Student: An arginine on a helix of the target, a putative acetyltransferase from the TACK group, hydrogen-bonds to the backbone of our nanobody's CDR3 loop.

The target sequence is: MEISIRQIYGCTECVEIARELKEWFTDRGIERLSADVRAYETYGAYLDGKLVGFVVVKLDGRLAEILWMAVRRGYQGRGIGTALLGFVERAAKSRGCSLILVKTSGDPEYEPYIRTRRFYERRGFVKALAIDEYPEWREPMALYVKCI

The starting nanobody is: EVQLVESGGGLVQAGGSLRLFCAASGFTFSDAIIAWLRQAPGKRREWVAYILSDGSSNYADSVRDRFTISRDNAKNTVSLQMNSLKPEDTAIYFCAARIEPNDSIGGPGWFKKHWGQGTQVTVSS

In silico complex, binder last:
Amino acid sequence: MEISIRQIYGCTECVEIARELKEWFTDRGIERLSADVRAYETYGAYLDGKLVGFVVVKLDGRLAEILWMAVRRGYQGRGIGTALLGFVERAAKSRGCSLILVKTSGDPEYEPYIRTRRFYERRGFVKALAIDEYPEWREPMALYVKCI
Amino acid sequence: EVQLVESGGGLVQAGGSLRLFCAASGFTFSDAIIAWLRQAPGKRREWVAYILSDGSSNYADSVRDRFTISRDNAKNTVSLQMNSLKPEDTAIYFCAARIEPNDSIGGPGWFKKHWGQGTQVTVSS
Repeated sequence: MEISIRQIYGCTECVEIARELKEWFTDRGIERLSADVRAYETYGAYLDGKLVGFVVVKLDGRLAEILWMAVRRGYQGRGIGTALLGFVERAAKSRGCSLILVKTSGDPEYEPYIRTRRFYERRGFVKALAIDEYPEWREPMALYVKCI
Repeated sequence: EVQLVESGGGLVQAGGSLRLFCAASGFTFSDAIIAWLRQAPGKRREWVAYILSDGSSNYADSVRDRFTISRDNAKNTVSLQMNSLKPEDTAIYFCAARIEPNDSIGGPGWFKKHWGQGTQVTVSS
């Protein structure tokens, strides 16, 4: 099984992947993702020509922010997210970034969010900040950071 | 105003069954993710089960195959059928709703969380 990663413009299939992941994506989240895949760099992971995962990254000086990352239902737990993250790390480093960051839910009581935080923790990210009510979300937020 | 009211708790012998109910109002119930959580004395509140808007559900390992979550969108209720109860299941059980916020508030991809007041379940040995 070989994962191929490449840049995608205007990824409508990324939106379809997110629609299947109802435990993580609201309708408003889908609308924002649709705009973000046109505004920011998007990398897709492919297996046998099929898009099975994606990551949307905002580069801002020495910082790379992961805005969105998702793996298609049925393909999780196969190293696809790890491969996407590794690609982002190499691309960000080659562009002079020193830090990757991601804002994710800080909710300790919802299993899908626990799984998301564990994914980043296992891949060398450190929780740098926790906010009980993040103003933009009105929900708990955890900021994860990895030096590269 | 979002309201969640749990009921159906009580005292039951080990091996017995209870059915909890959560009555919801003040939001579009059919769109929400509904969860049950529990808090045993001296312990952290932990998730028990959740049910998505499309009816799909998931369970904590400690209750899988013994508990069943179901929703009735016509009545705006969620239930938790608890079978083969053990003393370790003793806790206050909470209903929680995760709903998409109104247009002026909230971030992309996140749900606003609301809580009920809880119902006590006590399992005697």

Tutor: That is target Arg28, numbering sequentially along each chain rather than by an antibody scheme. Nothing here has been assayed, so every structure and effect on binding is a model's prediction.

Student: Binder Trp110, in CDR3, rests against target Thr104, Ser105, Tyr113 and Trp137. How does W110G alter recognition?

Tutor: Predicted recognition improves, so this design becomes the incumbent, on which the next change is made. Gly110 gives up that packing and forms a backbone hydrogen bond to target Glu139, while binder Glu100 gains a bond to target Thr26. Removing the bulky ring may let the loop settle more comfortably.

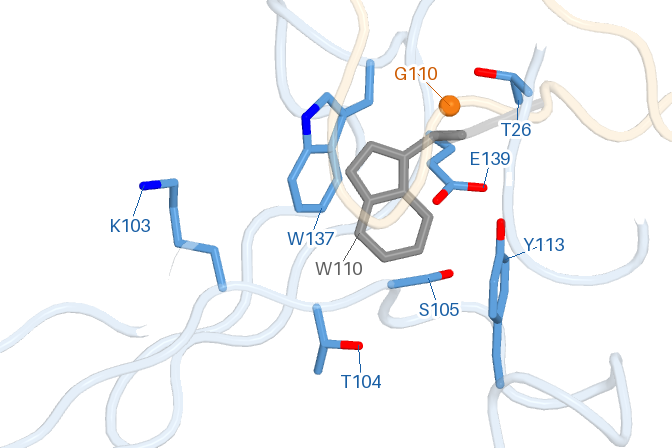
W110G, with the old side chain gray, the new residue orange and target residues, including Tyr113, Trp137 and Glu139, blue. In every panel, a dashed line is a polar contact in that particular model; the text follows the consensus of the predictions, so the two can differ.

Student: Binder Glu100, in CDR3, hydrogen-bonds to target Thr26 and the backbone of Asp27 and Arg28, but lies near Asp27's negative charge. Briefly, what does E100L do to binding?

Tutor: It severely erodes predicted binding. The model finds no reliable placement for the binder. Leucine's side chain cannot make those hydrogen bonds, which probably outweigh any repulsion.

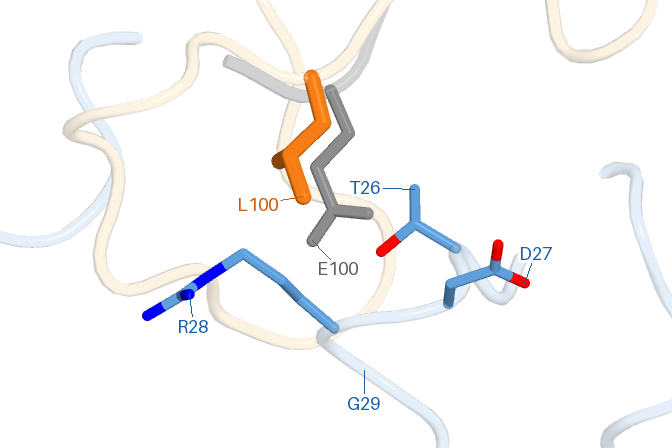
E100L beside target Thr26, Asp27 and Arg28.

Student: Binder Asn102, in CDR3, bonds through its backbone to target Arg28. What do you predict N102P does to engagement?

Tutor: Probably much weaker engagement. No trustworthy bound arrangement emerges, perhaps because proline's ring forbids a backbone shape the loop needs.

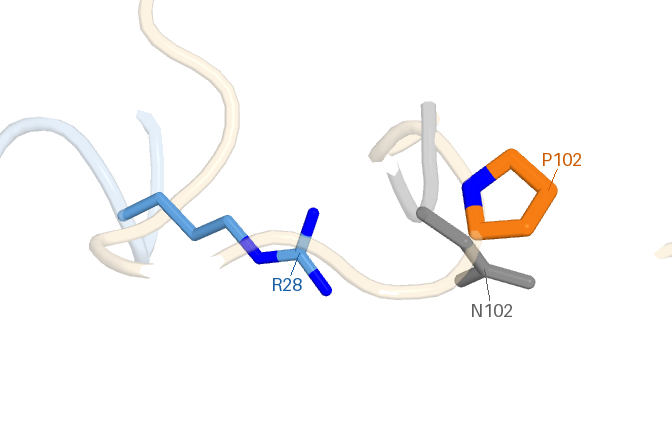
N102P, overlaid on the earlier design's pose, beside target Arg28.

Student: Is N102Y, at that same backbone contact, worth pursuing?

Tutor: No, it is predicted to bind far worse. Tyr102 keeps the bond to target Arg28, but binder Glu100 and Ser104 lose theirs to target Thr26 and Glu136, respectively. Both replacements suggest that asparagine supports the loop's shape.

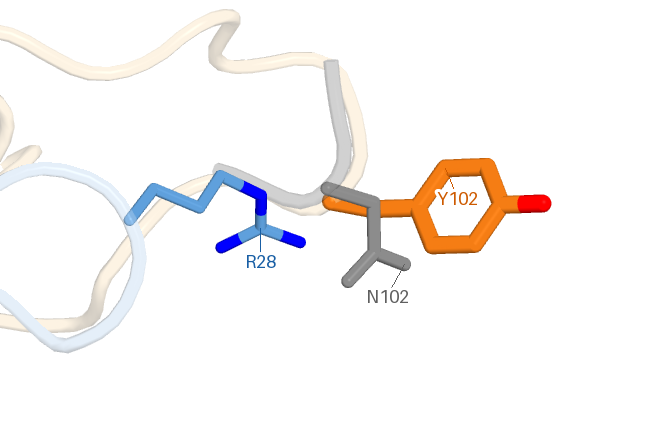
N102Y beside target Arg28.

Student: Binder Tyr50, in CDR2, lies against target Tyr110 and Pro112. If the incumbent acquires Y50A, which way does binding move?

Tutor: Steeply downward, the model predicts. The complex has no dependable pose, and alanine is presumably too small to cover the surface that the ring covers.

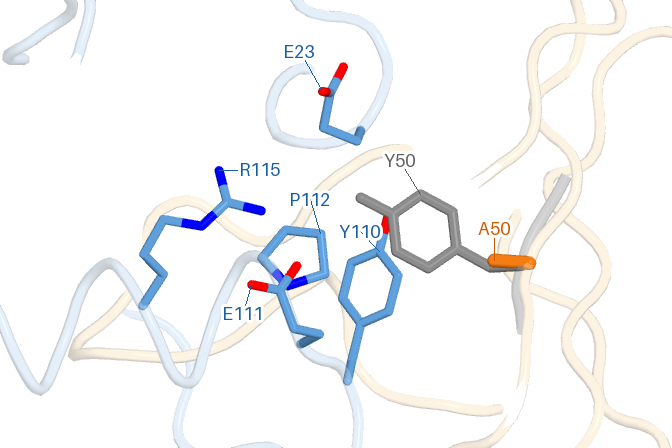
Y50A, overlaid on the earlier design's pose, near target Tyr110, Glu111 and Pro112.

Student: Back to binder Glu100 and its hydrogen bonds around target Asp27. Does E100R improve affinity?

Tutor: No, predicted affinity drops sharply. The binder cannot be placed with confidence. A positive charge looks attractive beside Asp27, but backbone NH groups at the start of a helix generally favor an acceptor, which neither arginine's side chain nor leucine's supplies.

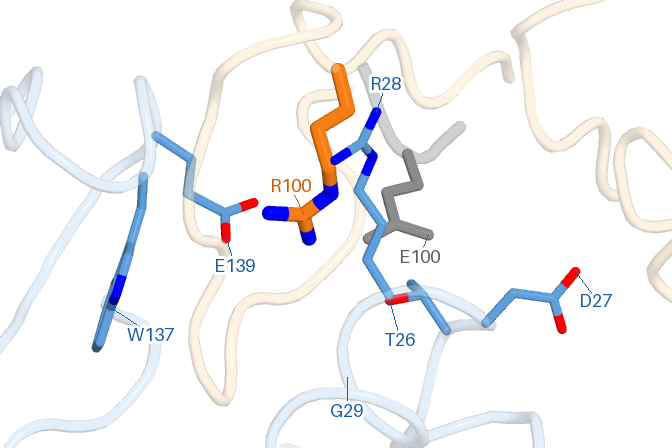
E100R near target Thr26, Asp27, Arg28 and Glu139.

Student: Binder Arg98, in CDR3, forms a salt bridge with target Asp107 and leans on Tyr110. How does R98Y affect recognition?

Tutor: Modelled recognition improves greatly, and R98Y joins W110G in the incumbent. Tyr98 loses the salt bridge but stays against target Tyr110. Binder Phe111 now also reaches target Trp24 and Phe25 and makes a backbone hydrogen bond to Tyr113, so the benefit may come from better seating of CDR3.

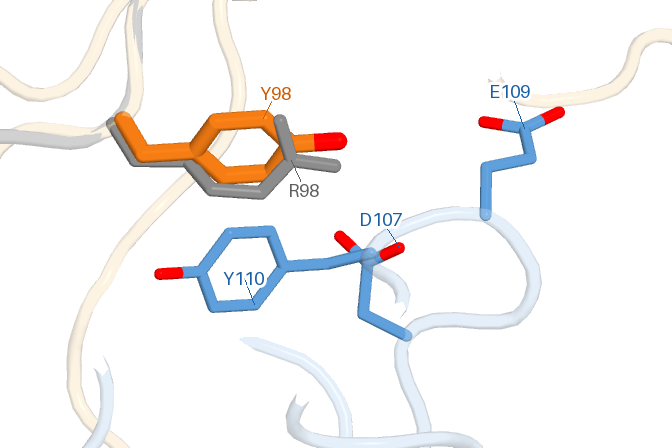
R98Y beside target Asp107, Glu109 and Tyr110.

Student: Binder Tyr50 now hydrogen-bonds to target Glu111 and touches Pro112. What does Y50T do?

Tutor: It badly erodes computed binding. Threonine only grazes target Glu111, and binder Pro101 loses its contacts with target Arg28 and Arg138. A hydroxyl on so short a side chain apparently cannot replace tyrosine's reach.

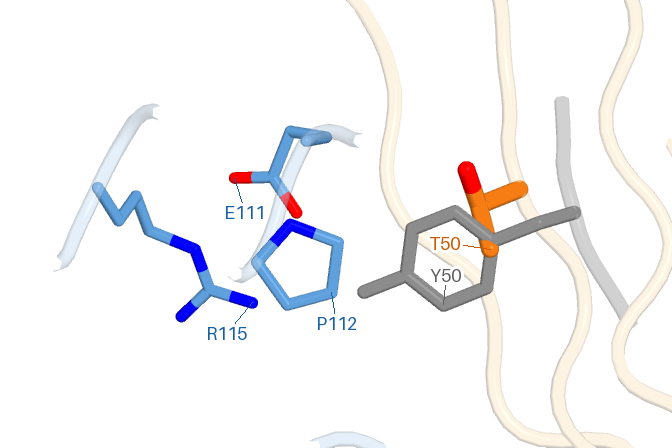
Y50T near target Glu111, Pro112 and Arg115.

Student: Binder Phe111, in CDR3, nestles among target Trp24, Phe25, Thr26 and Tyr113. What follows for engagement from F111K?

Tutor: Weaker engagement is expected. Lysine still lies along target Trp24, Thr26 and Tyr113, adds Glu23 and Tyr110, and bonds to the backbone of Lys22, but leaves Phe25. Its long carbon chain seems only a partial substitute for a ring in this aromatic patch.

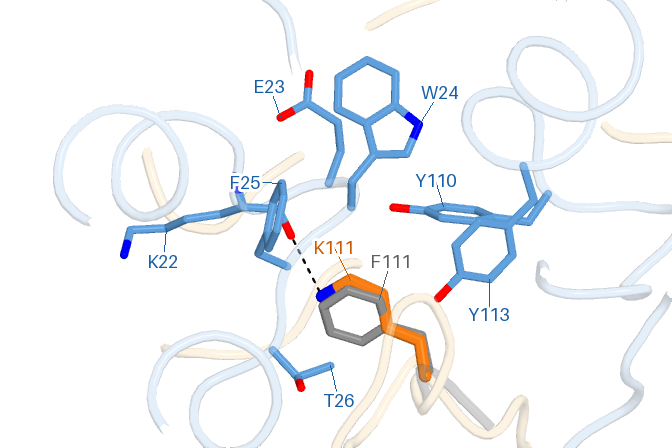
F111K among target Lys22, Trp24, Phe25 and Tyr113.

Student: Is F111Q, replacing the same ring in that patch, worth pursuing?

Tutor: No, it binds far worse in the model. Glutamine touches only target Thr26, and the CDR3 backbone loses bonds to target Arg28 and Arg32. It probably offers too little nonpolar surface, less even than lysine.

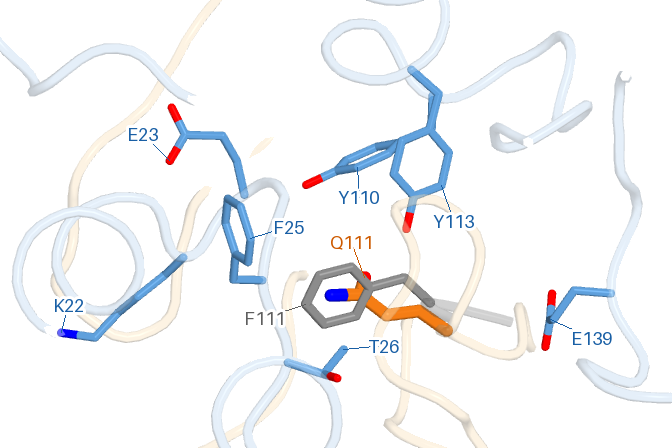
F111Q near target Phe25, Thr26 and Tyr113.

Student: Binder Pro108, in CDR3, sits against target Trp68 and Trp137. Supposing the incumbent takes P108I, where does binding go?

Tutor: Far downward, by prediction. Isoleucine keeps both tryptophans and adds target Leu67, yet binder Phe111 loses its backbone bond to target Tyr113. Proline's rigidity may matter more than extra hydrophobic contact.

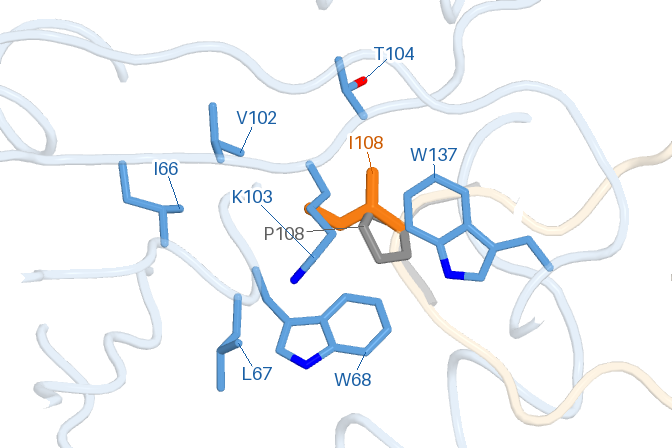
P108I beside target Leu67, Trp68 and Trp137.

Student: Binder Asp103, in CDR3, makes a salt bridge with target Arg138. Does D103N raise affinity?

Tutor: No, computed affinity falls a long way. Asparagine still touches Arg138, but the salt bridge goes, along with several hydrogen bonds elsewhere in CDR3. Since the two side chains are similar in size, the lost charge is the likely cause.

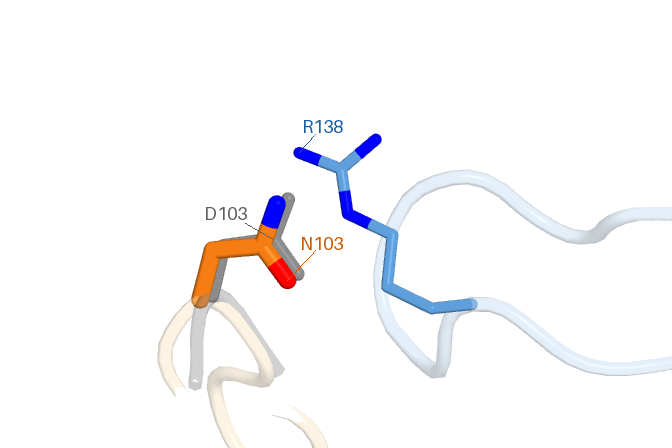
D103N beside target Arg138.

Student: Binder Ile34, in CDR1, has no consistent contact with the target. How does I34M alter recognition?

Tutor: Recognition is predicted to improve, and I34M is carried into the incumbent. Methionine makes no lasting contact either, so the contacts do not explain the gain. An effect on the nanobody's internal packing is one possibility.

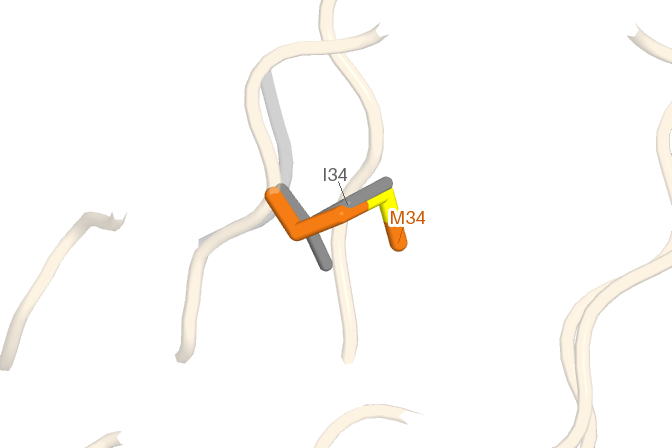
I34M, with no target residue near enough to draw.

Student: Binder Tyr50 still bonds to target Glu111 and rests on it and Pro112. Briefly, how does Y50M change binding?

Tutor: It heavily erodes predicted binding. Methionine contacts target Tyr110 and Pro112 but forms no bond to Glu111. With alanine and threonine, this suggests that the position needs tyrosine's combination of a broad ring and a polar tip.

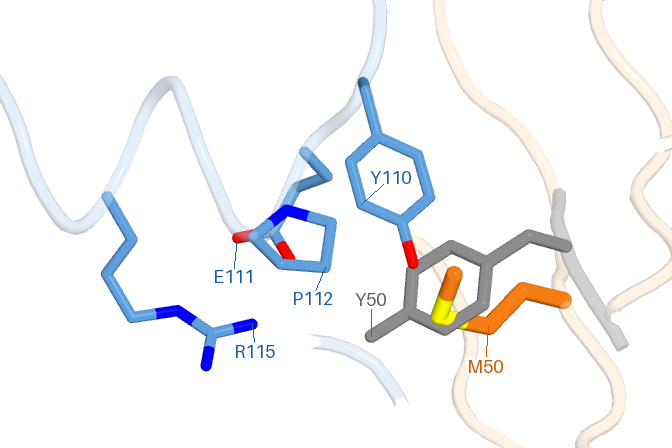
Y50M near target Tyr110, Glu111 and Pro112.

Student: What consequence for engagement do you expect from F111G, which removes the binder's ring from target Trp24, Phe25, Thr26 and Tyr113?

Tutor: Much weaker engagement is predicted. No convincing complex forms in the model. Glycine has nothing to fill the patch with, consistent with the apparent need for nonpolar bulk seen with lysine and glutamine.

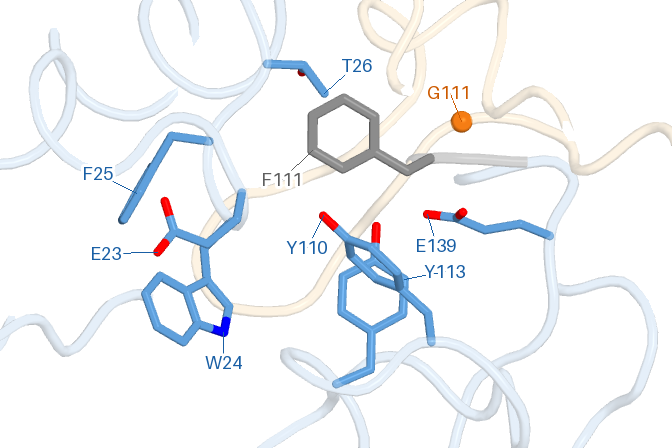
F111G near target Trp24, Phe25, Thr26 and Tyr113.

Student: Binder Tyr98 lies against target Tyr110. Is the Y98F design worth pursuing?

Tutor: No, its expected binding is far worse. Phenylalanine still meets Tyr110, but binder Ile33 loses that same partner, and framework Leu37 and Arg45 stop packing against target Glu109. The hydroxyl seems to matter, although it shows no hydrogen bond to the target, so the contacts leave its role unclear.

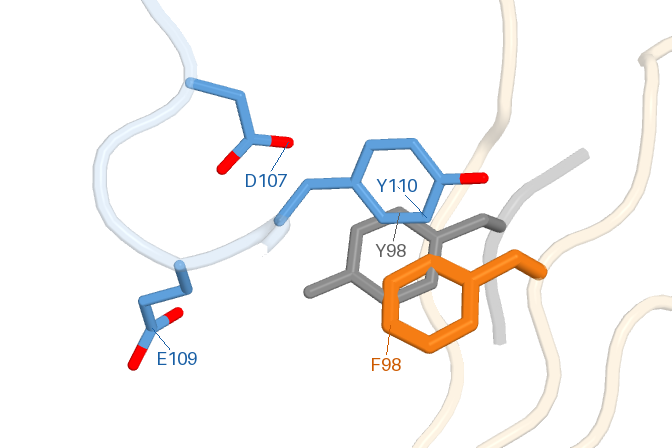
Y98F beside target Asp107, Glu109 and Tyr110.

Student: Binder Ser104, in CDR3, bonds through its backbone to target Arg28 and also hydrogen-bonds to the backbone of target Glu136. Does S104I improve affinity?

Tutor: No, modelled affinity drops steeply. Isoleucine loses both bonds and rests on target Arg138, while binder Pro101 and Asp103 lose their packing there. A bulky side chain without a hydroxyl probably disturbs this closely fitted stretch.

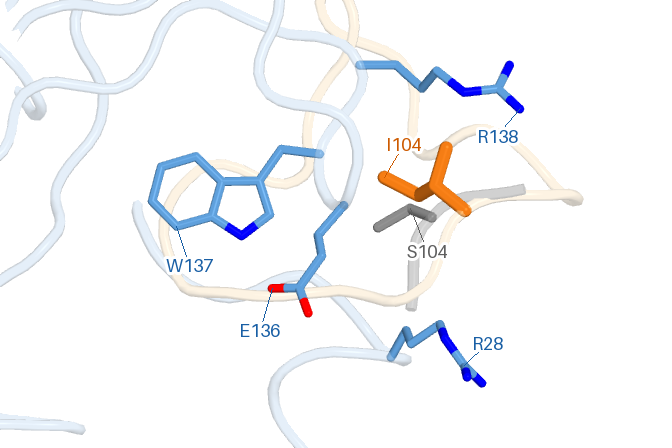
S104I near target Arg28, Glu136 and Arg138.

Student: Which design is best overall?

Tutor: The one carrying I34M/R98Y/W110G, which is predicted to bind far better than the start and has a confidently modelled interface.

Its sequence is: EVQLVESGGGLVQAGGSLRLFCAASGFTFSDAIMAWLRQAPGKRREWVAYILSDGSSNYADSVRDRFTISRDNAKNTVSLQMNSLKPEDTAIYFCAAYIEPNDSIGGPGGFKKHWGQGTQVTVSS

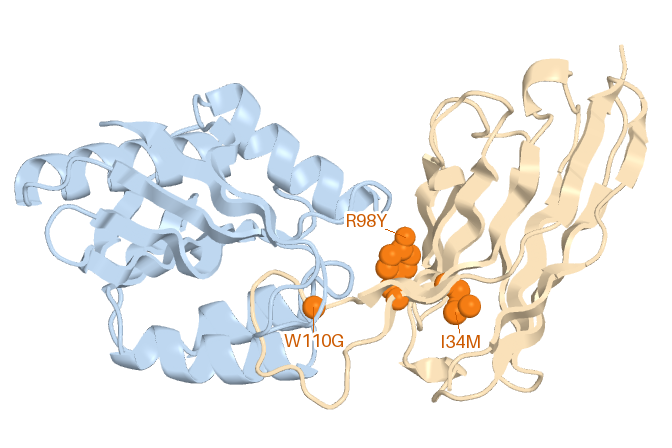
The whole final complex, with the target pale blue, the binder pale orange and the I34M/R98Y/W110G positions as orange spheres.

Student: What does this target want from a binder?

Tutor: The predictions favor an interface carried mainly by CDR3. Its polar stretch needs an acceptor, binder Glu100, facing target Thr26 and the start of the following helix, and a negative charge, binder Asp103, facing target Arg138. Binder Asn102 and Ser104 appear to support the backbone shape that meets target Arg28.

Around the target's aromatic residues, the predictions favor rings: binder Pro108 against target Trp68 and Trp137, binder Phe111 among target Trp24, Phe25 and Tyr113, and binder Tyr98, hydroxyl included, against target Tyr110. From CDR2, Tyr50 reaches target Glu111 and Pro112. Glycine at binder position 110 and methionine at 34 are also preferred, possibly for their effects on the binder's own shape. Binder Arg45 and Lys113 form salt bridges with target Glu109, though no design tests their importance.

The predictions argue against removing either CDR3 acid discussed here, replacing the aromatic rings at binder positions 50 and 111, or putting bulky or restrictive residues at 102 and 104. An added contact or a nearby opposite charge is not enough to justify a change when it costs the loop its hydrogen bonds.